Designing a minibinder against a bacterial MazG-like protein

Target, the MazG-like protein: MAKLDFIQLKERSKQIRKSYHQLEKQHHQTEWTVEEDALAFLTDAGLVGRNIMSQQERWPKTNSKKELEHKLGECVWWLTILADRTEIDIEEATDKFLNKTEQLF

Starting binder, 89 residues: SFALILRPIPPPAEAAEEFEALLRRFNKDIAAGNMTDEQLVDYVIRISEVAHSYVRALRHAGDHKGARRVFRRAVRALQKMVDYVERRQ

All structures and changes in binding described here are computed predictions, and none has been confirmed by measurement.

The site is mostly helical. Helix 1 of the binder places Phe2, Leu4 and Ile5 on a patch that includes target Tyr20, Leu23 and Trp32. Helix 3 runs from target Arg58 and Met53, across Gly46, Thr43 and Leu39, to a polar edge formed by Thr33, Glu35 and Glu36. Helix 4 adds Phe71 beside target Glu35 and Leu39. Below, target residues are identified as such, and all others belong to the binder. Each design is made from, and compared with, the best design so far.

1. Given V55Y, predicted binding rises. Val55, on helix 3, simply rests against target Glu36. Tyrosine keeps that contact, extends along target Glu35 and forms hydrogen bonds to target Thr33 and Glu35. A longer side chain with a polar tip probably suits this acidic edge. Nearby, His52 shifts its hydrogen bond from the backbone of target Glu36 to the side chain, while Arg56 loses its salt bridge to that residue. Y55 is carried forward in the new best design so far.

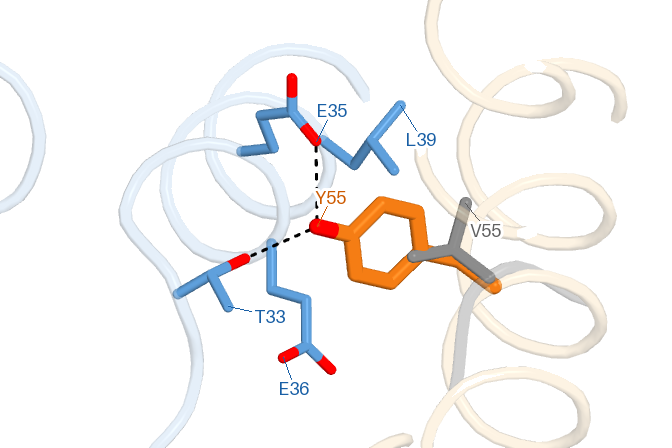
V55Y beside target Thr33, Glu35 and Glu36, with the old side chain gray, the new one orange and target residues blue. Throughout, dashed lines are the polar contacts of just the one model drawn; a bond that most other predictions lack is treated as absent in the text.

2. With A51V, Y55V and R59Q, predicted binding suffers badly. Val51 makes closer contact with target Leu39, but returning to Val55 removes the hydrogen bonds to target Thr33 and Glu35, and Gln59 gives up the salt bridge to target Glu36. A weakened hold on the acidic edge is a plausible cause, although this design cannot separate the three mutations.

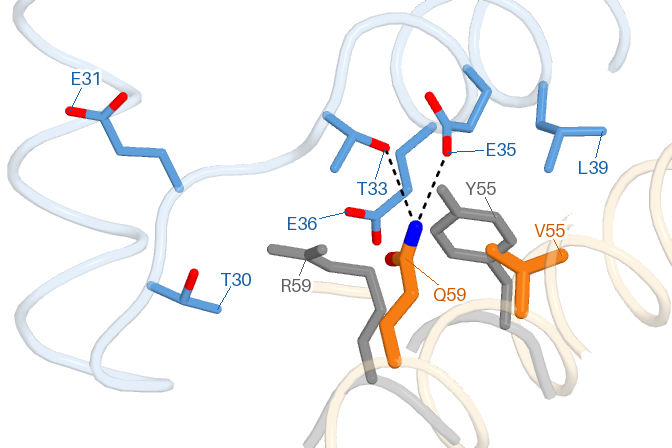
Y55V and R59Q near target Thr33, Glu35 and Glu36.

3. The prediction for H52F is that binding deteriorates. Both rings lie against target Trp32, Glu36 and Leu39, but phenylalanine cannot reproduce histidine's hydrogen bond to target Glu36. Since the packing partners stay the same, the loss probably comes from putting a nonpolar ring beside a carboxylate.

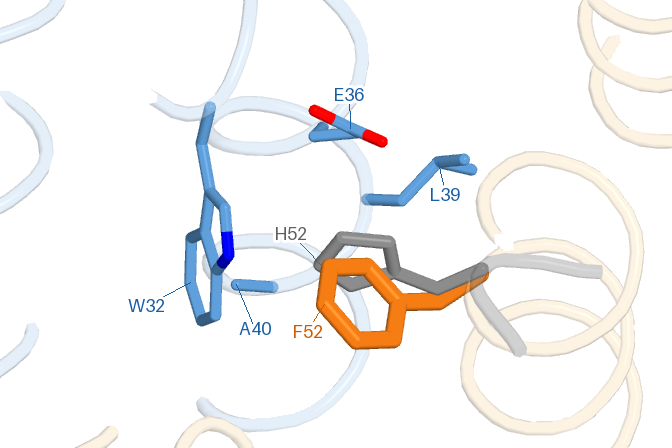
H52F among target Trp32, Glu36, Leu39 and Ala40.

4. Given Y55F, modelled binding drops. The ring still lies along target Glu35 and Glu36, but the hydrogen bonds to target Thr33 and Glu35 disappear. New hydrogen bonds from Ser48 to target Thr43 do not make up the difference. Only a hydroxyl has been removed, which suggests that this group supplies an important part of tyrosine's advantage.

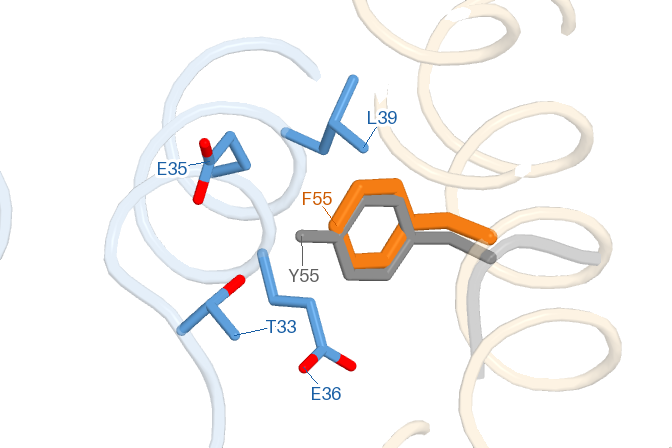
Y55F beside target Thr33, Glu35 and Glu36.

5. In the case of V41F, I45E and A51V, predicted binding suffers severely. No reliable bound arrangement emerges, so only the old contacts offer clues. Val41 sits against target Arg50 and Met53, and Ile45 covers target Gly46 and Leu47. A bulky ring or a charge could disrupt this close approach of helices, but no single mutation can be blamed.

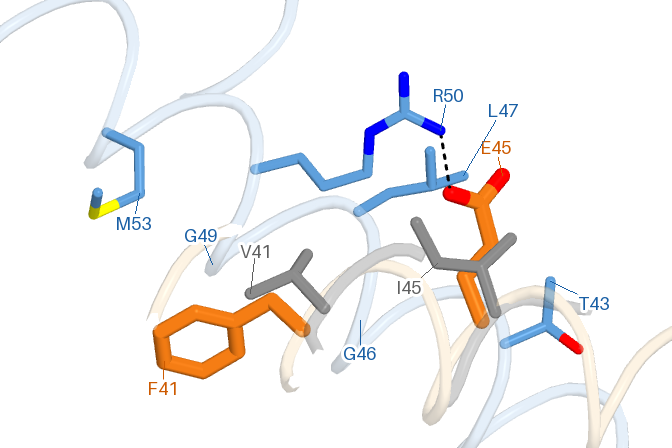
V41F and I45E with target Gly46, Leu47, Arg50 and Met53.

6. For I9R, D37Q and I45P, the computed result is that binding deteriorates sharply. In its loop, Arg9 adds a hydrogen bond to target His28, whereas Gln37 loses the salt bridge to target Arg58. Pro45 still meets target Gly46 and Leu47, but proline lacks a backbone amide hydrogen and may distort helix 3. His52 also loses its hydrogen bond to target Glu36. Several of these changes could contribute.

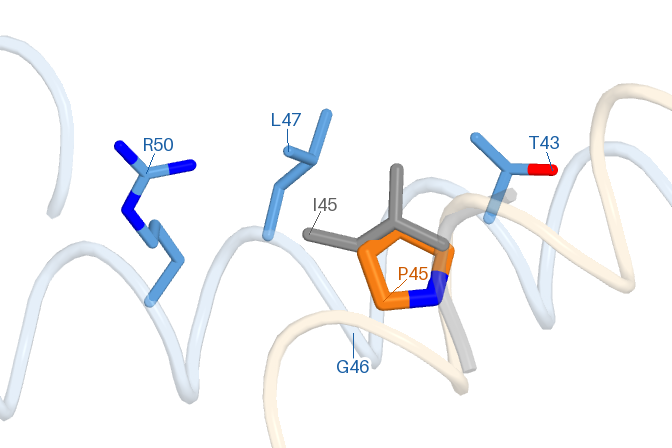
I45P facing target Thr43, Gly46, Leu47 and Arg50.

7. Given V41D, predicted binding drops steeply. The binder can no longer be placed on the target with confidence. Valine fits against target Met53 and Arg50, and although an arginine might seem to invite an acidic partner, much of its side chain is hydrocarbon. The likely explanation is that position 41 needs nonpolar packing, and that shielding an aspartate from water there is costly.

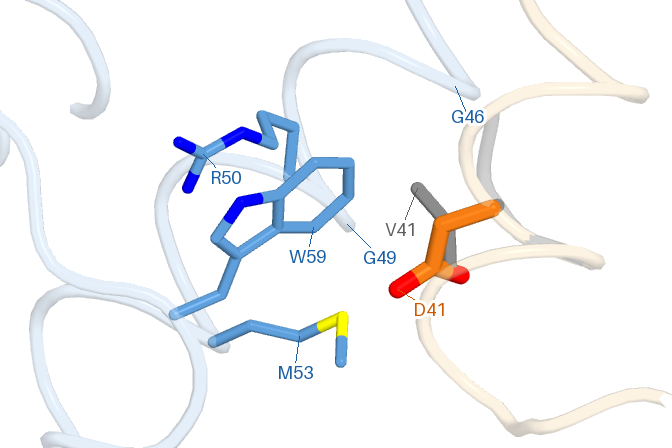
V41D laid onto the earlier design's pose, near target Arg50, Met53 and Trp59.

8. With L78Y, predicted binding is essentially unaffected. Leu78, on helix 4, only grazes target Leu42, and the larger tyrosine makes fuller contact. Ser48 also exchanges packing against target Thr43 for hydrogen bonds. An added contact evidently need not bring a net gain, and the mutation is not kept.

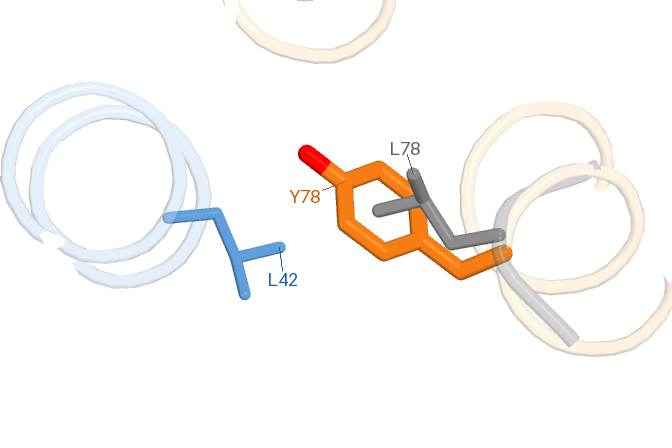
L78Y next to target Leu42.

9. The prediction for L6W, Y55H and R56Q is that binding holds steady. Trp6 settles against target His27, His55 hydrogen-bonds to target Glu35 and Glu36, and Gln56 preserves a hydrogen bond to target His28. Phe2 gains aromatic neighbours, while His52 loses its bond to target Glu36. Histidine may be a workable polar substitute at position 55, though gains and losses could be cancelling. The best design so far is unchanged.

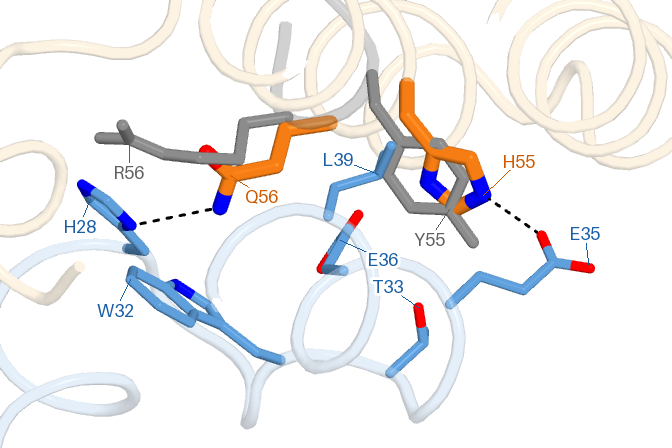
Y55H and R56Q with target His28, Glu35 and Glu36.

10. Given R59Q alone, modelled binding stays about level. Arg59 touches target Thr33 and forms a salt bridge with target Glu36, whereas glutamine only brushes the threonine. The salt bridge therefore seems dispensable while Tyr55 is present. This points to the other mutations, or their combination with R59Q, as the source of the loss in design 2. Arg59 is retained.

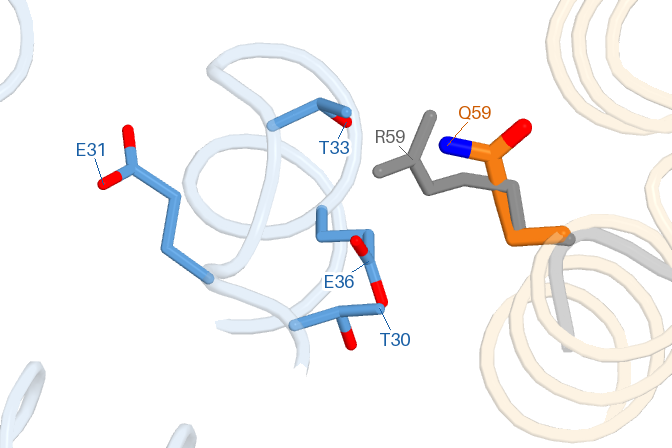
R59Q near target Thr30, Glu31, Thr33 and Glu36.

11. In the case of F2L, E49L and R68Y, predicted binding suffers greatly. Leu2 keeps contact with target Tyr20 but no longer reaches target Leu23. Leu49 retains the backbone hydrogen bond to target Thr43, and position 68, on helix 4, remains at the fringe of target Glu35. His52 loses its hydrogen bond to target Glu36. These modest shifts do not explain so large a decline.

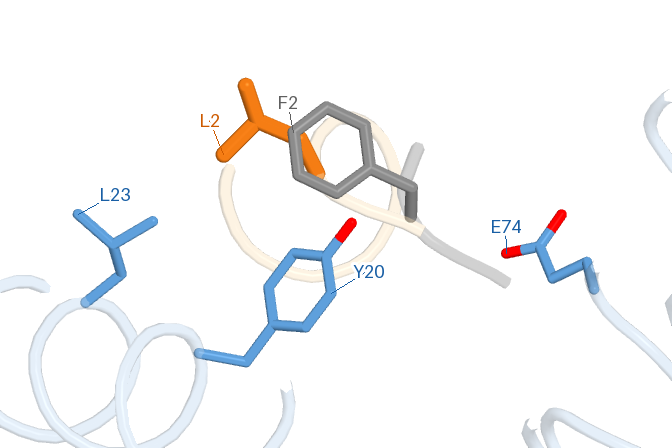
F2L beside target Tyr20, Leu23 and Glu74.

12. For I5L, R46E and Y55I, the computed result is that binding deteriorates. Leu5 keeps isoleucine's contacts and adds target Leu23, and position 46 has no lasting contact before or after. Ile55 touches target Glu36 but cannot hydrogen-bond to target Thr33 or Glu35, and His52 again loses its hydrogen bond. Design 4 makes position 55 the leading suspect, without excluding the others.

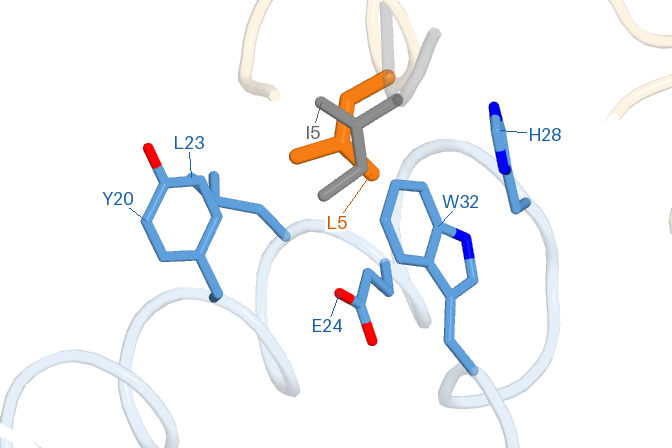
I5L among target Tyr20, Leu23, Glu24, His28 and Trp32.

13. Given D37I, A74G and L78F, predicted binding drops. Ile37 forfeits the salt bridge to target Arg58, Gly74 loses a marginal contact with target Leu39, and Phe78 fits more closely against target Leu42. The missing charge pair may matter, and glycine may loosen helix 4, but the two effects cannot be told apart here.

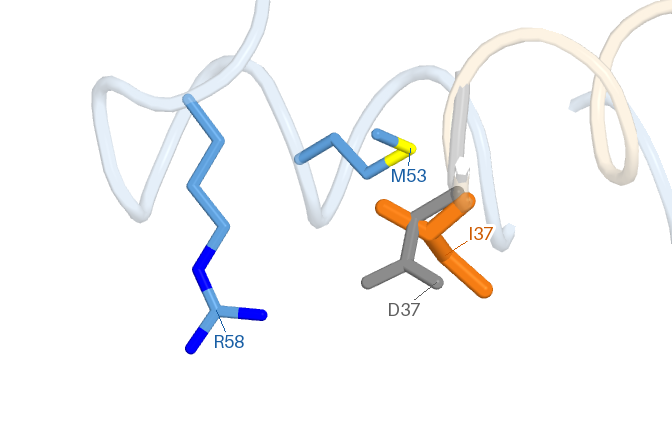
D37I near target Met53 and Arg58.

14. With S48Y, modelled binding suffers heavily. Ser48 lies in the middle of helix 3, against target Leu42 and Thr43. Tyrosine touches the same residues, but contacts shift on either side: Ile45 reaches target Arg50, and His52 bonds to the backbone of target Glu36 instead of its side chain. The ring is probably too large for this space and alters how the helix sits.

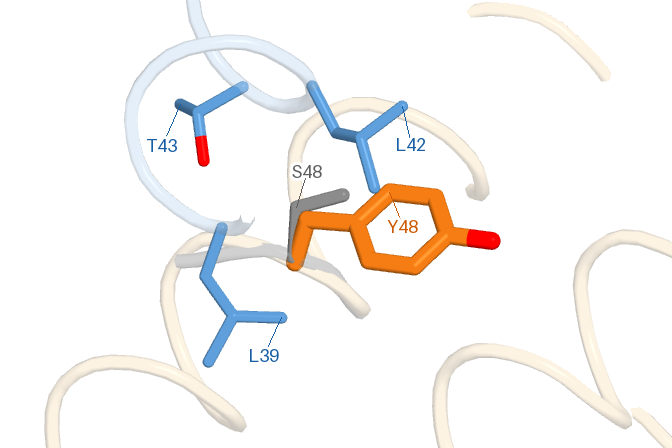
S48Y facing target Leu39, Leu42 and Thr43.

15. The prediction for I5L, Y55V and K65E is that binding deteriorates. Leu5 adds packing against target Leu23 and His28, while position 65 makes no persistent contact with either side chain. Val55 lacks the hydrogen bonds to target Thr33 and Glu35, and the bond from His52 to target Glu36 also goes. As in design 12, the result is consistent with a preference for a hydrogen-bonding ring at position 55.

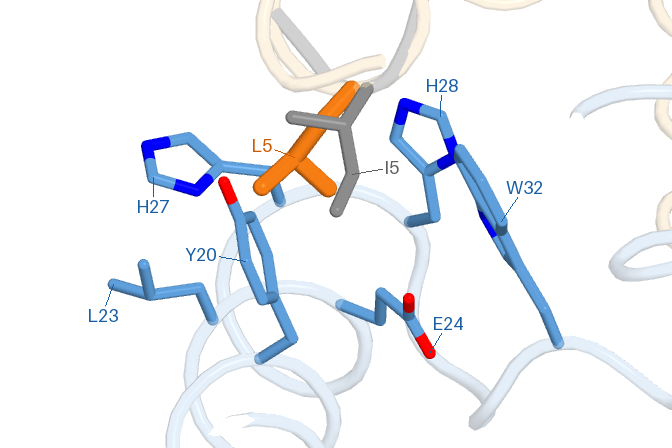
I5L with target Tyr20, Leu23, His27, His28 and Trp32.

16. Given A51R, R56N and R59L, predicted binding drops sharply. The modelled complex is too uncertain for new contacts to be read. Beforehand, Ala51 lies just within reach of target Leu39, Arg56 hydrogen-bonds to target His28, and Arg59 pairs with target Glu36. Since design 10 tolerates losing that pair, a large, charged Arg51 facing a leucine is a plausible problem, though it is not tested alone.

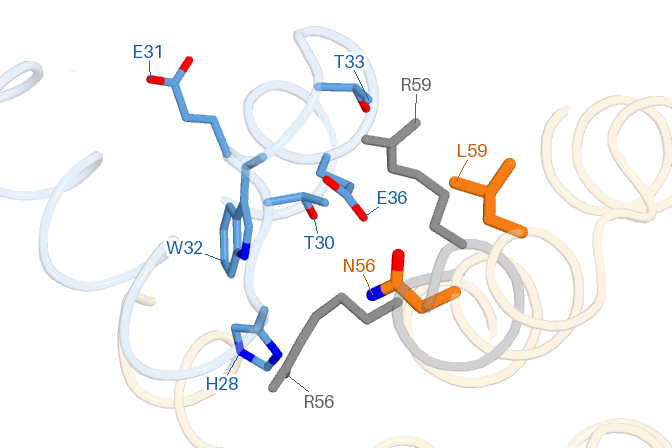
R59L and R56N near target His28, Trp32, Thr33 and Glu36.

17. In the case of S48T, E49D and R56Q, predicted binding improves. Thr48 stays against target Leu42 and hydrogen-bonds to both the backbone and side chain of target Thr43. Asp49 keeps its backbone bond to the same threonine, and position 56 transfers its hydrogen bond from target His28 to target Glu36. Ile5 and Leu78 gain packing on target His27 and Leu42, respectively. Threonine's methyl group may help orient its hydroxyl, but serine makes similar bonds in designs 4 and 8 without a net gain, so the credit belongs to the set. All three mutations are carried forward.

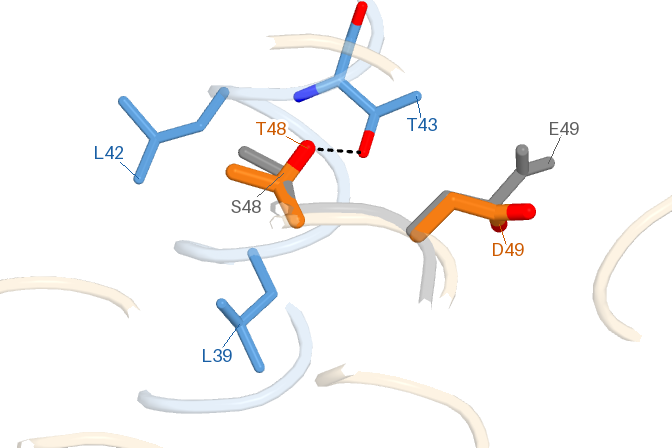
S48T and E49D beside target Leu39, Leu42 and Thr43.

18. For R59K, the computed result is that binding holds steady. Lysine preserves the salt bridge to target Glu36 and trades contact with target Thr33 for hydrogen bonds to target Thr30 and the backbone of target Glu31. Together with design 10, this suggests that position 59 accepts several long polar side chains. The mutation is not adopted.

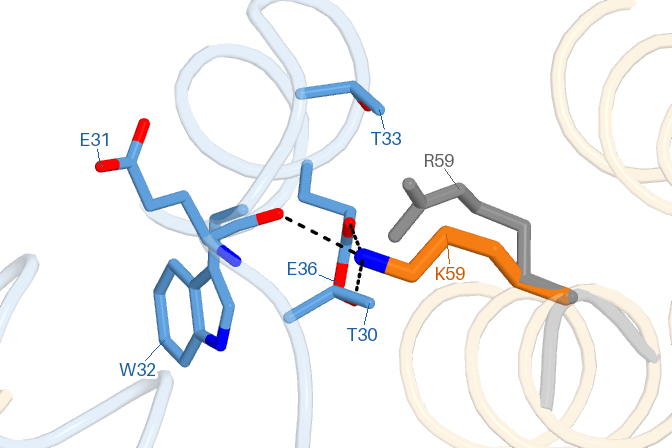
R59K near target Thr30, Glu31, Thr33 and Glu36.

19. Given F2L alone, predicted binding stays about level. Phe2 rests on target Tyr20 and Leu23, whereas leucine only skims them, so the aromatic ring appears to add little. F2L by itself is thus unlikely to explain the large loss in design 11, although the surrounding sequence now differs. Phe2 is retained.

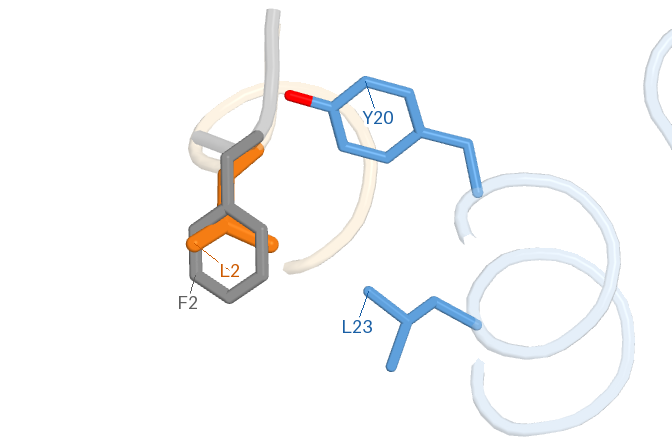
F2L beside target Tyr20 and Leu23.

The best design overall is design 17, which carries S48T, E49D, V55Y and R56Q. It is predicted to bind far better than the starting binder, and its interface is modelled with confidence.

Final sequence: SFALILRPIPPPAEAAEEFEALLRRFNKDIAAGNMTDEQLVDYVIRITDVAHSYYQALRHAGDHKGARRVFRRAVRALQKMVDYVERRQ

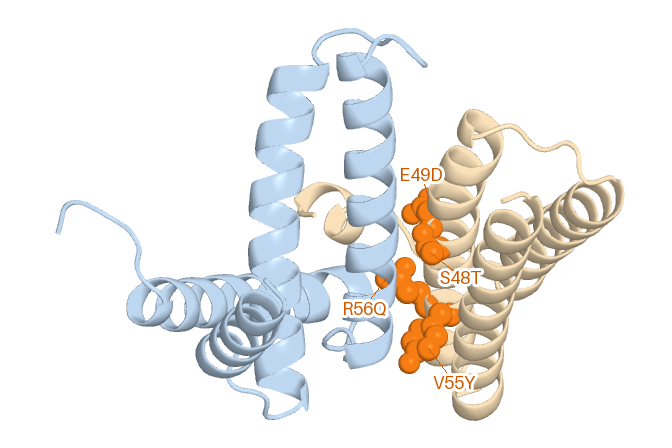
The final complex, with the target pale blue, the binder pale orange and side chains that differ from the start shown as orange spheres.

Against this target, the predictions favor a binder whose helix 3 matches the changing chemistry of the surface beneath it. At one end, aliphatic Val41 and Ile45 fit against target Met53, Arg50, Leu47 and Gly46, flanked by an acidic Asp37 that pairs with target Arg58. In the middle, a small hydroxyl-bearing residue at position 48 suits target Leu42 and Thr43, with threonine doing best in the company of Asp49 and Gln56. At the acidic edge, single mutations support rings that can donate hydrogen bonds: His52 for target Glu36, and Tyr55 for target Thr33 and Glu35. Ile5 and Phe71 supply nonpolar packing from the neighbouring helices, while positions 2, 59 and 78 tolerate some variation.

The predictions disfavor an acidic residue at position 41, a bulky ring at 48, and purely nonpolar side chains at 52 or 55. Less certainly, because these changes appear only in combinations, they also argue against proline or glutamate at 45, arginine at 51, and removing the negative charge at 37.